# Mutating a Minibinder Against a Streptomyces Regulatory Protein

The target is a regulatory protein from Streptomyces.

Target sequence: MPLMRATHCPVAQPVLANAGLAGRRRNRQPRIESLAYSFTLPGEPHCAATARTAIRSALDVHGLAPYADLAVLAATELIGTAVKLTPDRELYLSLRYRMGALRLVLWDQHPRHTDPDDVSLCTERRRSALWLLAACVSDCGGEWGTSEAEPPQRGVKSWAVLPCRSPELGPGAQDRGRMRA

Starting binder: NKEEIIDEFLDELKEIFLKFFKKNKKPLKPFISIVLEIRDILDKLDDEDSVELFEKKLEKAVKKHFGIFGSSGDSKRIGKVFELIAKRLVEQ

Predicted complex (target, then binder):
Amino acid sequence: MPLMRATHCPVAQPVLANAGLAGRRRNRQPRIESLAYSFTLPGEPHCAATARTAIRSALDVHGLAPYADLAVLAATELIGTAVKLTPDRELYLSLRYRMGALRLVLWDQHPRHTDPDDVSLCTERRRSALWLLAACVSDCGGEWGTSEAEPPQRGVKSWAVLPCRSPELGPGAQDRGRMRA
Amino acid sequence: NKEEIIDEFLDELKEIFLKFFKKNKKPLKPFISIVLEIRDILDKLDDEDSVELFEKKLEKAVKKHFGIFGSSGDSKRIGKVFELIAKRLVEQ
């Protein structure tokens, strides 16, 4: 009986094959602008520790280590609140760099409430549980929030936007060259 | 359970530390660092660690970030929280 012929995997072009793209830096990969990570986490208490390690590693590699503590704290509060309110259900955590800020989104599987009074109570409970996130985000001039996902999606999305003063990381908000000073 | 106990005491610690930093108009960066360090210590606690070792790790972390507390009242409250964490974890 003849074996099925193996499908050939095309050889991927090396990233260096695009060296004509002027913004790319071989010695500093990955770049800040390419920071985009997503994790599916169990709804168990220990998953925040794993997320913290992953976030620190991603930020360090992308040259955003000065923001790691704040991002890790934000992720810890978001995950901890979700695990507390909706235990044992998978979580989705996204970390992205966009428009000069780190953006964290935590999406859980909390049940939808149909009564508007219950929606309000649930939202108040979450905002109260996220008081530390709120305080730290306010200190850095960021934003945060929490809301039910739009139907037909389920769950609650909770997020933090942590300004990084753009890739320049300094008061001048210049180009990347100033980060080296 | 263990995680519920840890979360309860971490909420108390966060409140104490935040009030201390706001009262003394200190930057929040050191506060964030100590919260994360304490969280890391608690996450890495295993069944073989003695209560004494656990308390020493927490005390060291607090001293590192609160070397100049100001009032002795703040030191006592933090110490009581650490003692309660250690006691509850042993009773588990």

All structures and binding outcomes here are computed predictions rather than measurements.

## Trial 1: Position 32

Mutating the binder's isoleucine 32 to arginine is expected to weaken the complex. Ile32, in helix 2, rests against the target's Asp69, Leu73 and Cys136, whereas the variant cannot be placed reliably. A long, charged side chain probably suits this largely nonpolar patch poorly. The starting binder remains the working design.

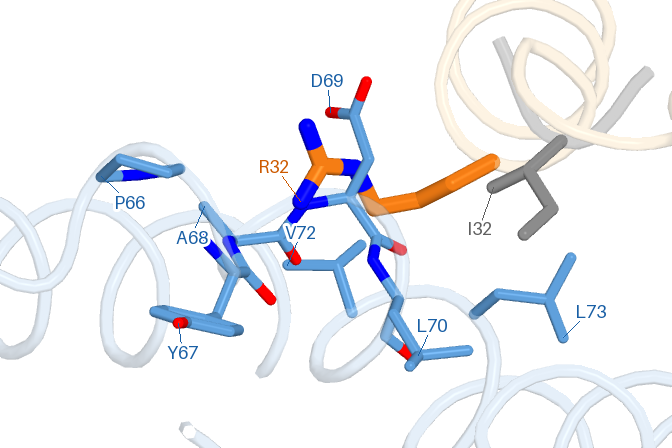
Isoleucine 32 to arginine, overlaid on the earlier pose near target Asp69, Leu70 and Leu73, with the old side chain gray, the new one orange and target residues blue. These views use one predicted model apiece and draw its polar contacts as dashes; the text follows the consensus of the predictions, so the two can differ.

## Trial 2: Position 36

The leucine 36 to asparagine variant should bind more tightly than the working design. Leu36, in helix 2, lies against the target's Asp69, Val72 and Leu73. Asn36 instead hydrogen-bonds to the backbone of Asp69, which apparently outweighs both the lost packing and a lost salt bridge between binder Asp11 and target Lys84. The mutation is carried forward.

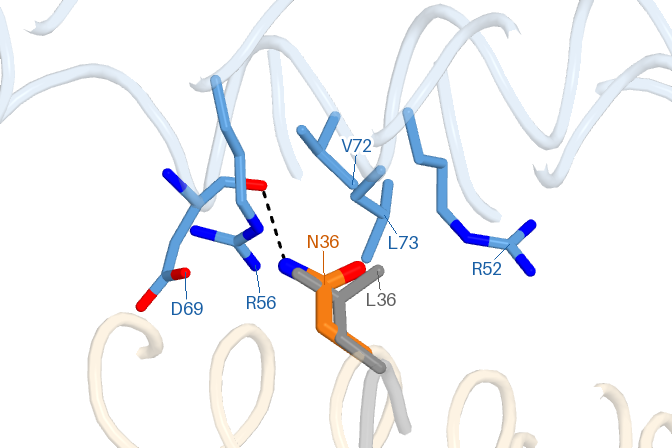
Leucine 36 to asparagine, beside target Asp69, Val72 and Leu73.

## Trial 3: Position 44

Changing lysine 44 to glycine brings no predicted gain or loss. Neither residue makes lasting contact with the target from this helix 2 position, which is consistent with the result. Lys44 stays.

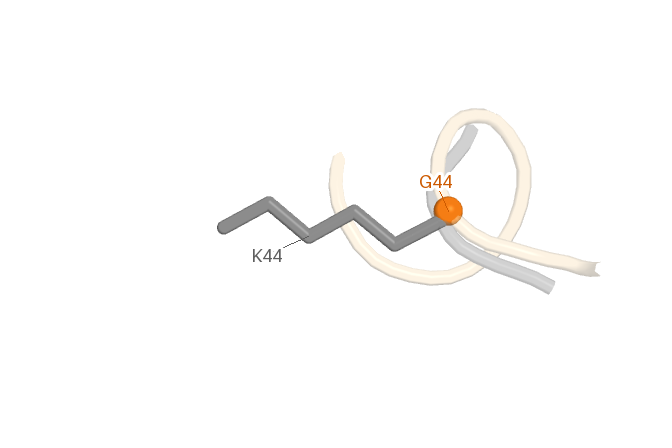
Lysine 44 to glycine, with no target residue near enough to draw.

## Trial 4: Positions 28, 31, 35 and 40

With leucine 28 to isoleucine, phenylalanine 31 to leucine, valine 35 to alanine and aspartate 40 to glutamate, predicted binding falls far behind the working design. On the target, Leu28 touches Asp139, Phe31 meets Leu132 and Cys136, Val35 meets Leu73, and Asp40 pairs with Arg52. These helix 2 substitutions look conservative, yet together they leave no dependable binding arrangement. None can be blamed individually, and all are discarded.

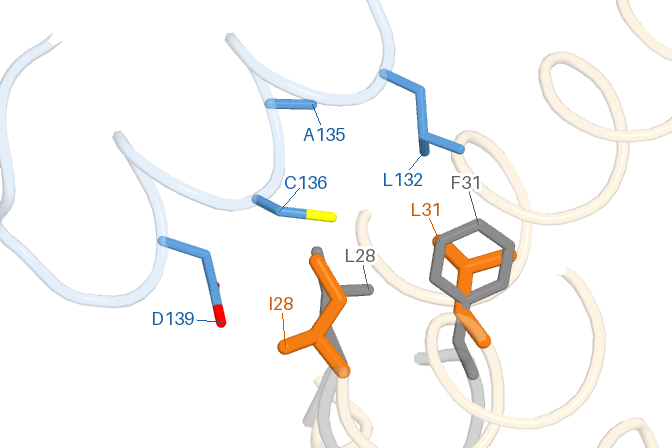
Leucine 28 to isoleucine and phenylalanine 31 to leucine, near target Leu132, Cys136 and Asp139.

## Trial 5: Position 31

Put simply, phenylalanine 31 to tryptophan makes the binder stick much less tightly in the prediction. Phe31 sits against the target's Leu132 and Cys136, but with Trp31 the binder's placement becomes uncertain. The larger double ring may not fit the available space. Phe31 stays.

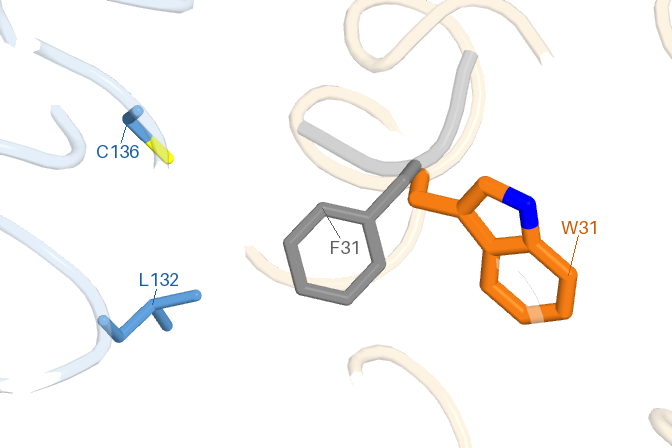
Phenylalanine 31 to tryptophan, beside target Leu132 and Cys136.

## Trial 6: Position 43

Aspartate 43 to phenylalanine is expected to weaken the complex. Both helix 2 residues touch the target's Ala49, but only aspartate can form the salt bridge with Arg52. The binder's Glu3 takes up that arginine and its Glu4 reaches target Pro45, apparently without compensating. An exposed aromatic ring may be a poor substitute for a charge here, and the mutation is dropped.

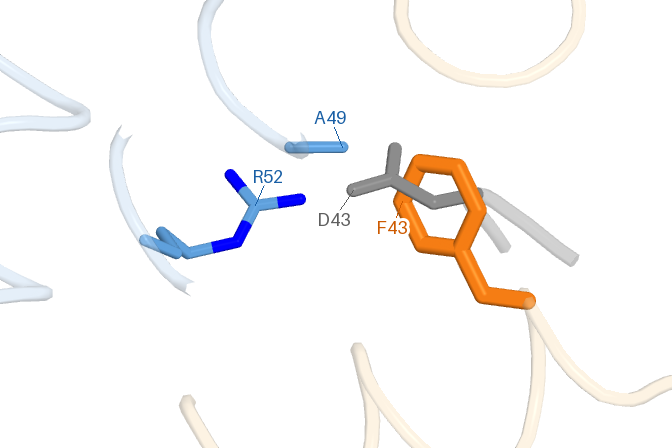
Aspartate 43 to phenylalanine, beside target Ala49 and Arg52.

## Trial 7: Positions 3, 28, 40 and 43

The variant combining glutamate 3 to methionine, leucine 28 to phenylalanine, aspartate 40 to methionine and aspartate 43 to asparagine should bind far less tightly. In the working design, Glu3 of helix 1 touches target Pro45, Leu28 touches target Asp139, and both binder aspartates pair with target Arg52. No reliable complex emerges for the variant. Removing the acids around Arg52 is a plausible cause, though it is not tested separately. The set is discarded.

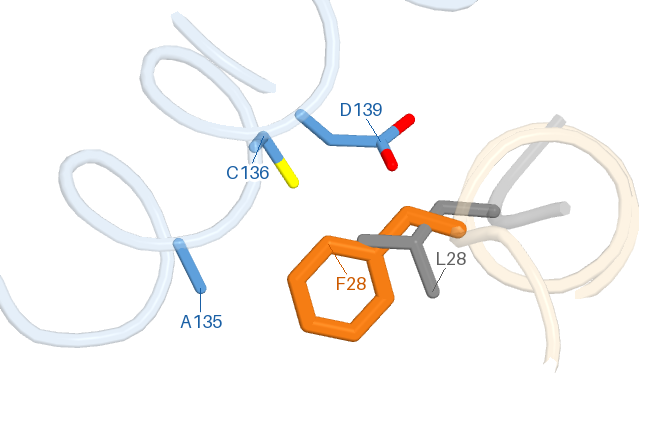
Leucine 28 to phenylalanine, near target Ala135, Cys136 and Asp139.

## Trial 8: Positions 14, 22, 28 and 33

Lysine 14 to methionine, lysine 22 to arginine, leucine 28 to phenylalanine and serine 33 to asparagine are dropped, since together they are predicted to bind far worse. In helix 1, Met14 still lies against target Trp131 and Leu132 but cannot keep the salt bridge to Glu77, and Arg22 only grazes target Ala135. In helix 2, Phe28 adds contact with target Cys136, while Asn33 loses serine's hydrogen bond to target Asp69. The whole binder also shifts. The lost polar pairings may matter, but their effects cannot be separated.

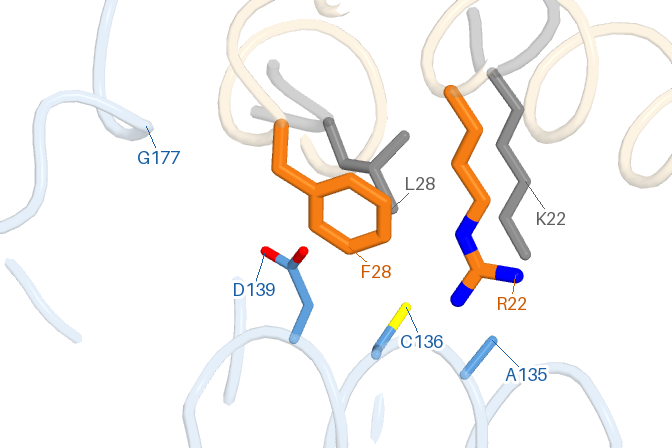
Leucine 28 to phenylalanine and lysine 22 to arginine, near target Ala135, Cys136 and Asp139.

## Trial 9: Positions 18, 28, 32 and 36

With leucine 18 to tryptophan, leucine 28 to alanine, isoleucine 32 to tryptophan and asparagine 36 to tryptophan, modelled binding trails the working design by a wide margin. The mutations disturb Leu18 against target Trp131, Leu28 against target Asp139, Ile32 in its nonpolar patch and Asn36's hydrogen bond. The variant finds no convincing position, perhaps because so many large rings crowd the interface. None is kept.

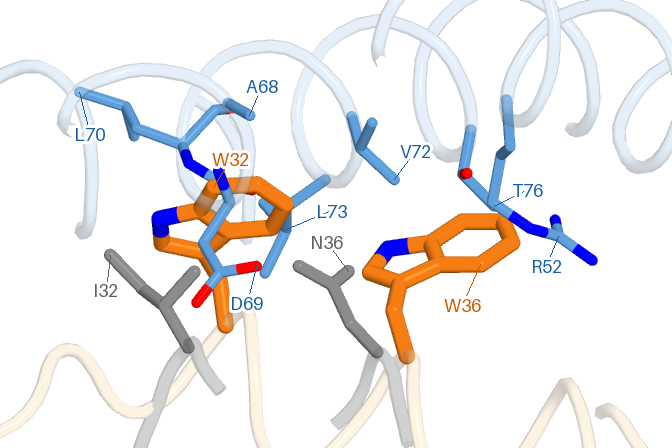
Isoleucine 32 and asparagine 36 to tryptophan, overlaid on the earlier pose near target Asp69, Leu70, Val72 and Leu73.

## Trial 10: Position 39

Arginine 39 to tyrosine makes the binder stick more tightly, according to the prediction. Arg39, in helix 2, presses against the target's Arg52, bringing two positive charges together. Tyr39 instead rests on target Thr76 and hydrogen-bonds to Glu77. Relief of the repulsion and the new contacts probably both help, even though binder Ser33 loses its hydrogen bond to target Asp69. Tyr39 joins the working design.

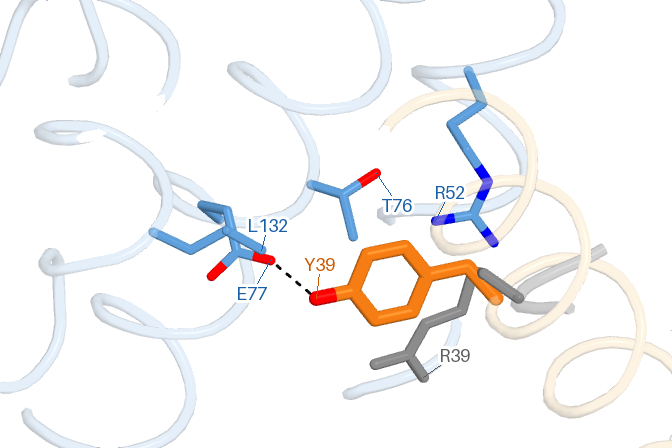
Arginine 39 to tyrosine, near target Arg52, Thr76 and Glu77.

## Trial 11: Position 35

Valine 35 to tyrosine is expected to leave the complex about as strong as before. Val35 touches only target Leu73, while Tyr35 also reaches Thr76, Glu77 and Leu132 and hydrogen-bonds to Glu77. However, binder Tyr39 loses its own bond to Glu77, and binder Asp43 lets go of target Ala49 and Arg52. The gains and losses seem to cancel, so Val35 stays.

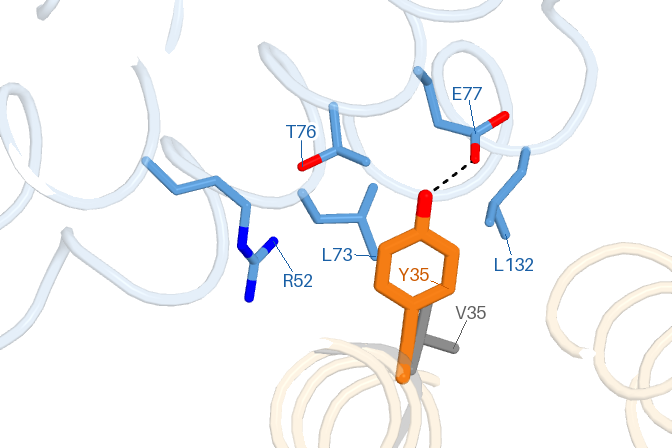
Valine 35 to tyrosine, among target Leu73, Thr76, Glu77 and Leu132.

## Trial 12: Position 18

The leucine 18 to alanine variant should bind less tightly than the working design. Leu18, in helix 1, covers the target's Trp131 and Ala135, whereas Ala18 reaches only Trp131. A methyl group probably buries too little of this nonpolar surface. Leu18 is retained.

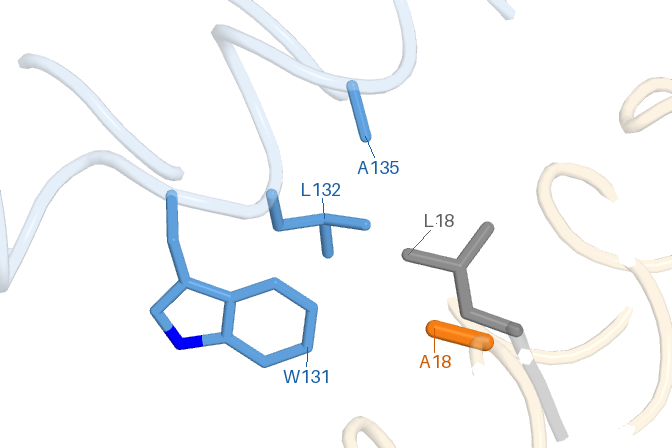
Leucine 18 to alanine, near target Trp131 and Ala135.

## Trial 13: Position 31

Phenylalanine 31 to isoleucine gives neither a predicted gain nor a loss. Ile31 leaves target Cys136 and only brushes Leu132, but its neighbours appear to compensate. Binder Val35 now meets target Leu132, and binder Leu28 gains contact with target Ala135 and a backbone hydrogen bond to Asp139. This position seems to tolerate shrinking better than enlargement. Phe31 stays.

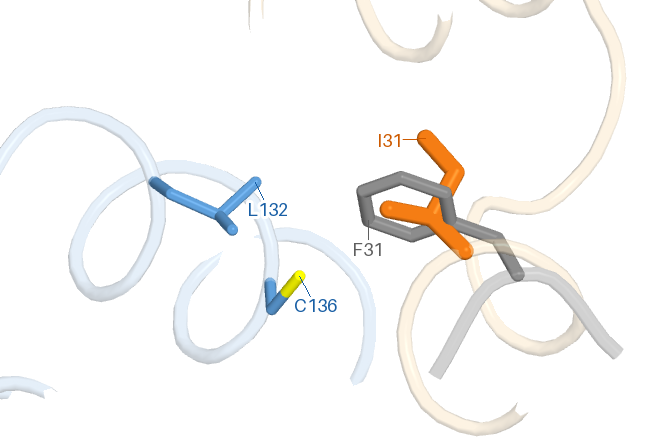
Phenylalanine 31 to isoleucine, beside target Leu132 and Cys136.

## Trial 14: Positions 13, 18, 28 and 29

With leucine 13 to valine, leucine 18 to alanine, leucine 28 to isoleucine and lysine 29 to asparagine, predicted binding drops far below the working design. Position 13 makes no lasting target contact, and Ala18 again loses target Ala135. Ile28 adds contact with target Cys136, and Asn29 hydrogen-bonds to the backbone of target Pro171. Ala18 is unfavorable on its own, but the contacts do not explain the larger decline. The set is discarded.

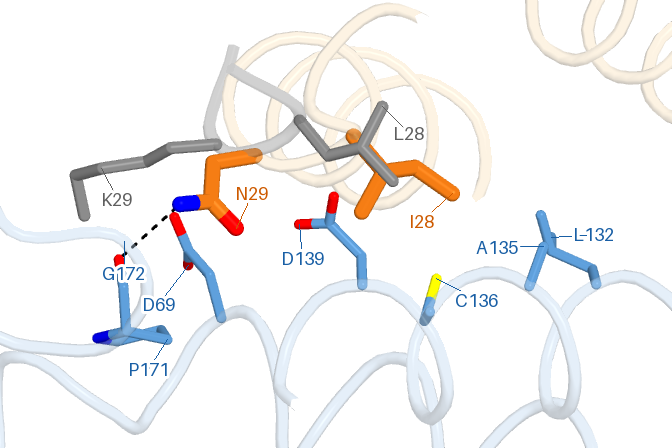
Leucine 28 to isoleucine and lysine 29 to asparagine, near target Cys136, Asp139 and Pro171.

## Trial 15: Positions 24, 34, 35 and 56

Together, asparagine 24 to aspartate, isoleucine 34 to phenylalanine, valine 35 to tyrosine and lysine 56 to alanine make the binder stick more tightly in the prediction. Tyr35 makes the same gains and trade-offs as in Trial 11, and binder Phe17 settles against target Trp131 and Leu132. Positions 24, 34 and 56, in helices 1, 2 and 3 respectively, have no lasting target contact. Since Tyr35 alone is neutral, one or more of these presumably helps indirectly, perhaps by adjusting how the helices pack. All four mutations are carried forward.

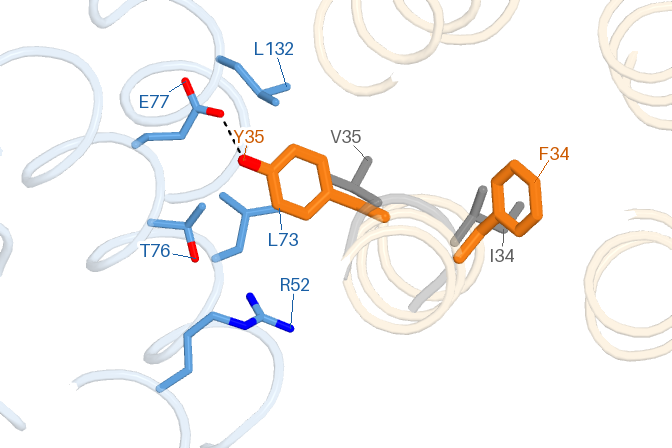
Valine 35 to tyrosine and isoleucine 34 to phenylalanine, with target Leu73, Thr76, Glu77 and Leu132.

## Trial 16: Position 18

In this new background, leucine 18 to alanine is expected to weaken the complex. Ala18 still touches target Trp131, but neighbouring Phe17 loses its hold on target Trp131, Leu132 and Ala135. Binder Asp43 regains its salt bridge to target Arg52, apparently to little avail. Leucine probably helps seat this part of helix 1, and it stays.

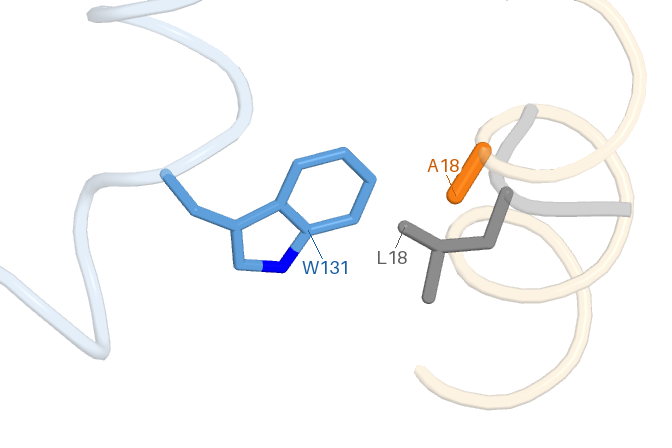
Leucine 18 to alanine, beside target Trp131.

## What the target wants from a binder

The best design is that of Trial 15, carrying Asp24, Phe34, Tyr35, Asn36, Tyr39 and Ala56. Its interface is modelled with confidence, and it is predicted to bind far better than the starting binder.

Final binder: NKEEIIDEFLDELKEIFLKFFKKDKKPLKPFISFYNEIYDILDKLDDEDSVELFEAKLEKAVKKHFGIFGSSGDSKRIGKVFELIAKRLVEQ

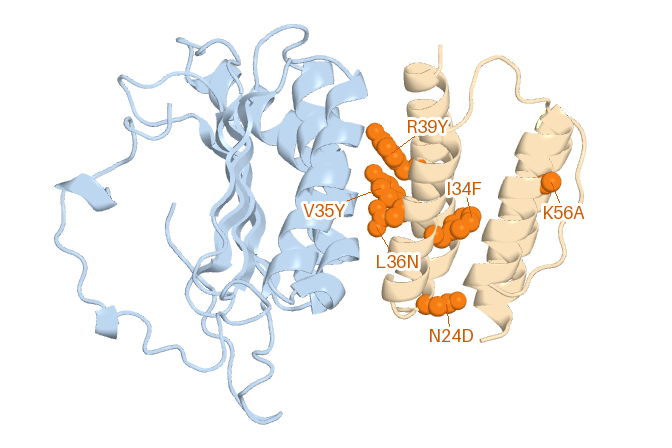
The final complex, with the target pale blue, the binder pale orange and side chains that differ from the start as orange spheres.

The predictions favor nonpolar side chains over the target's Leu73, Trp131, Leu132 and Cys136. Binder Phe17, Leu18, Phe31 and Ile32 supply them, with isoleucine an acceptable alternative at 31. Leu28 borders this patch; every variant that replaces it fares much worse, although it is never changed alone.

Around that core, the predictions favor polar partners. Binder Lys14 and Tyr35 engage target Glu77, Ser33 bonds to target Asp69, and Asp40 pairs with target Arg52. The clearest individual gains come from asparagine at 36, which in the final model bonds to target Arg52 and the Asp69 backbone, and tyrosine at 39, which ends up against target Ala49, Arg52 and Thr76.

The predictions argue against arginine at 32 or 39, tryptophan at 31, alanine at 18 and phenylalanine at 43.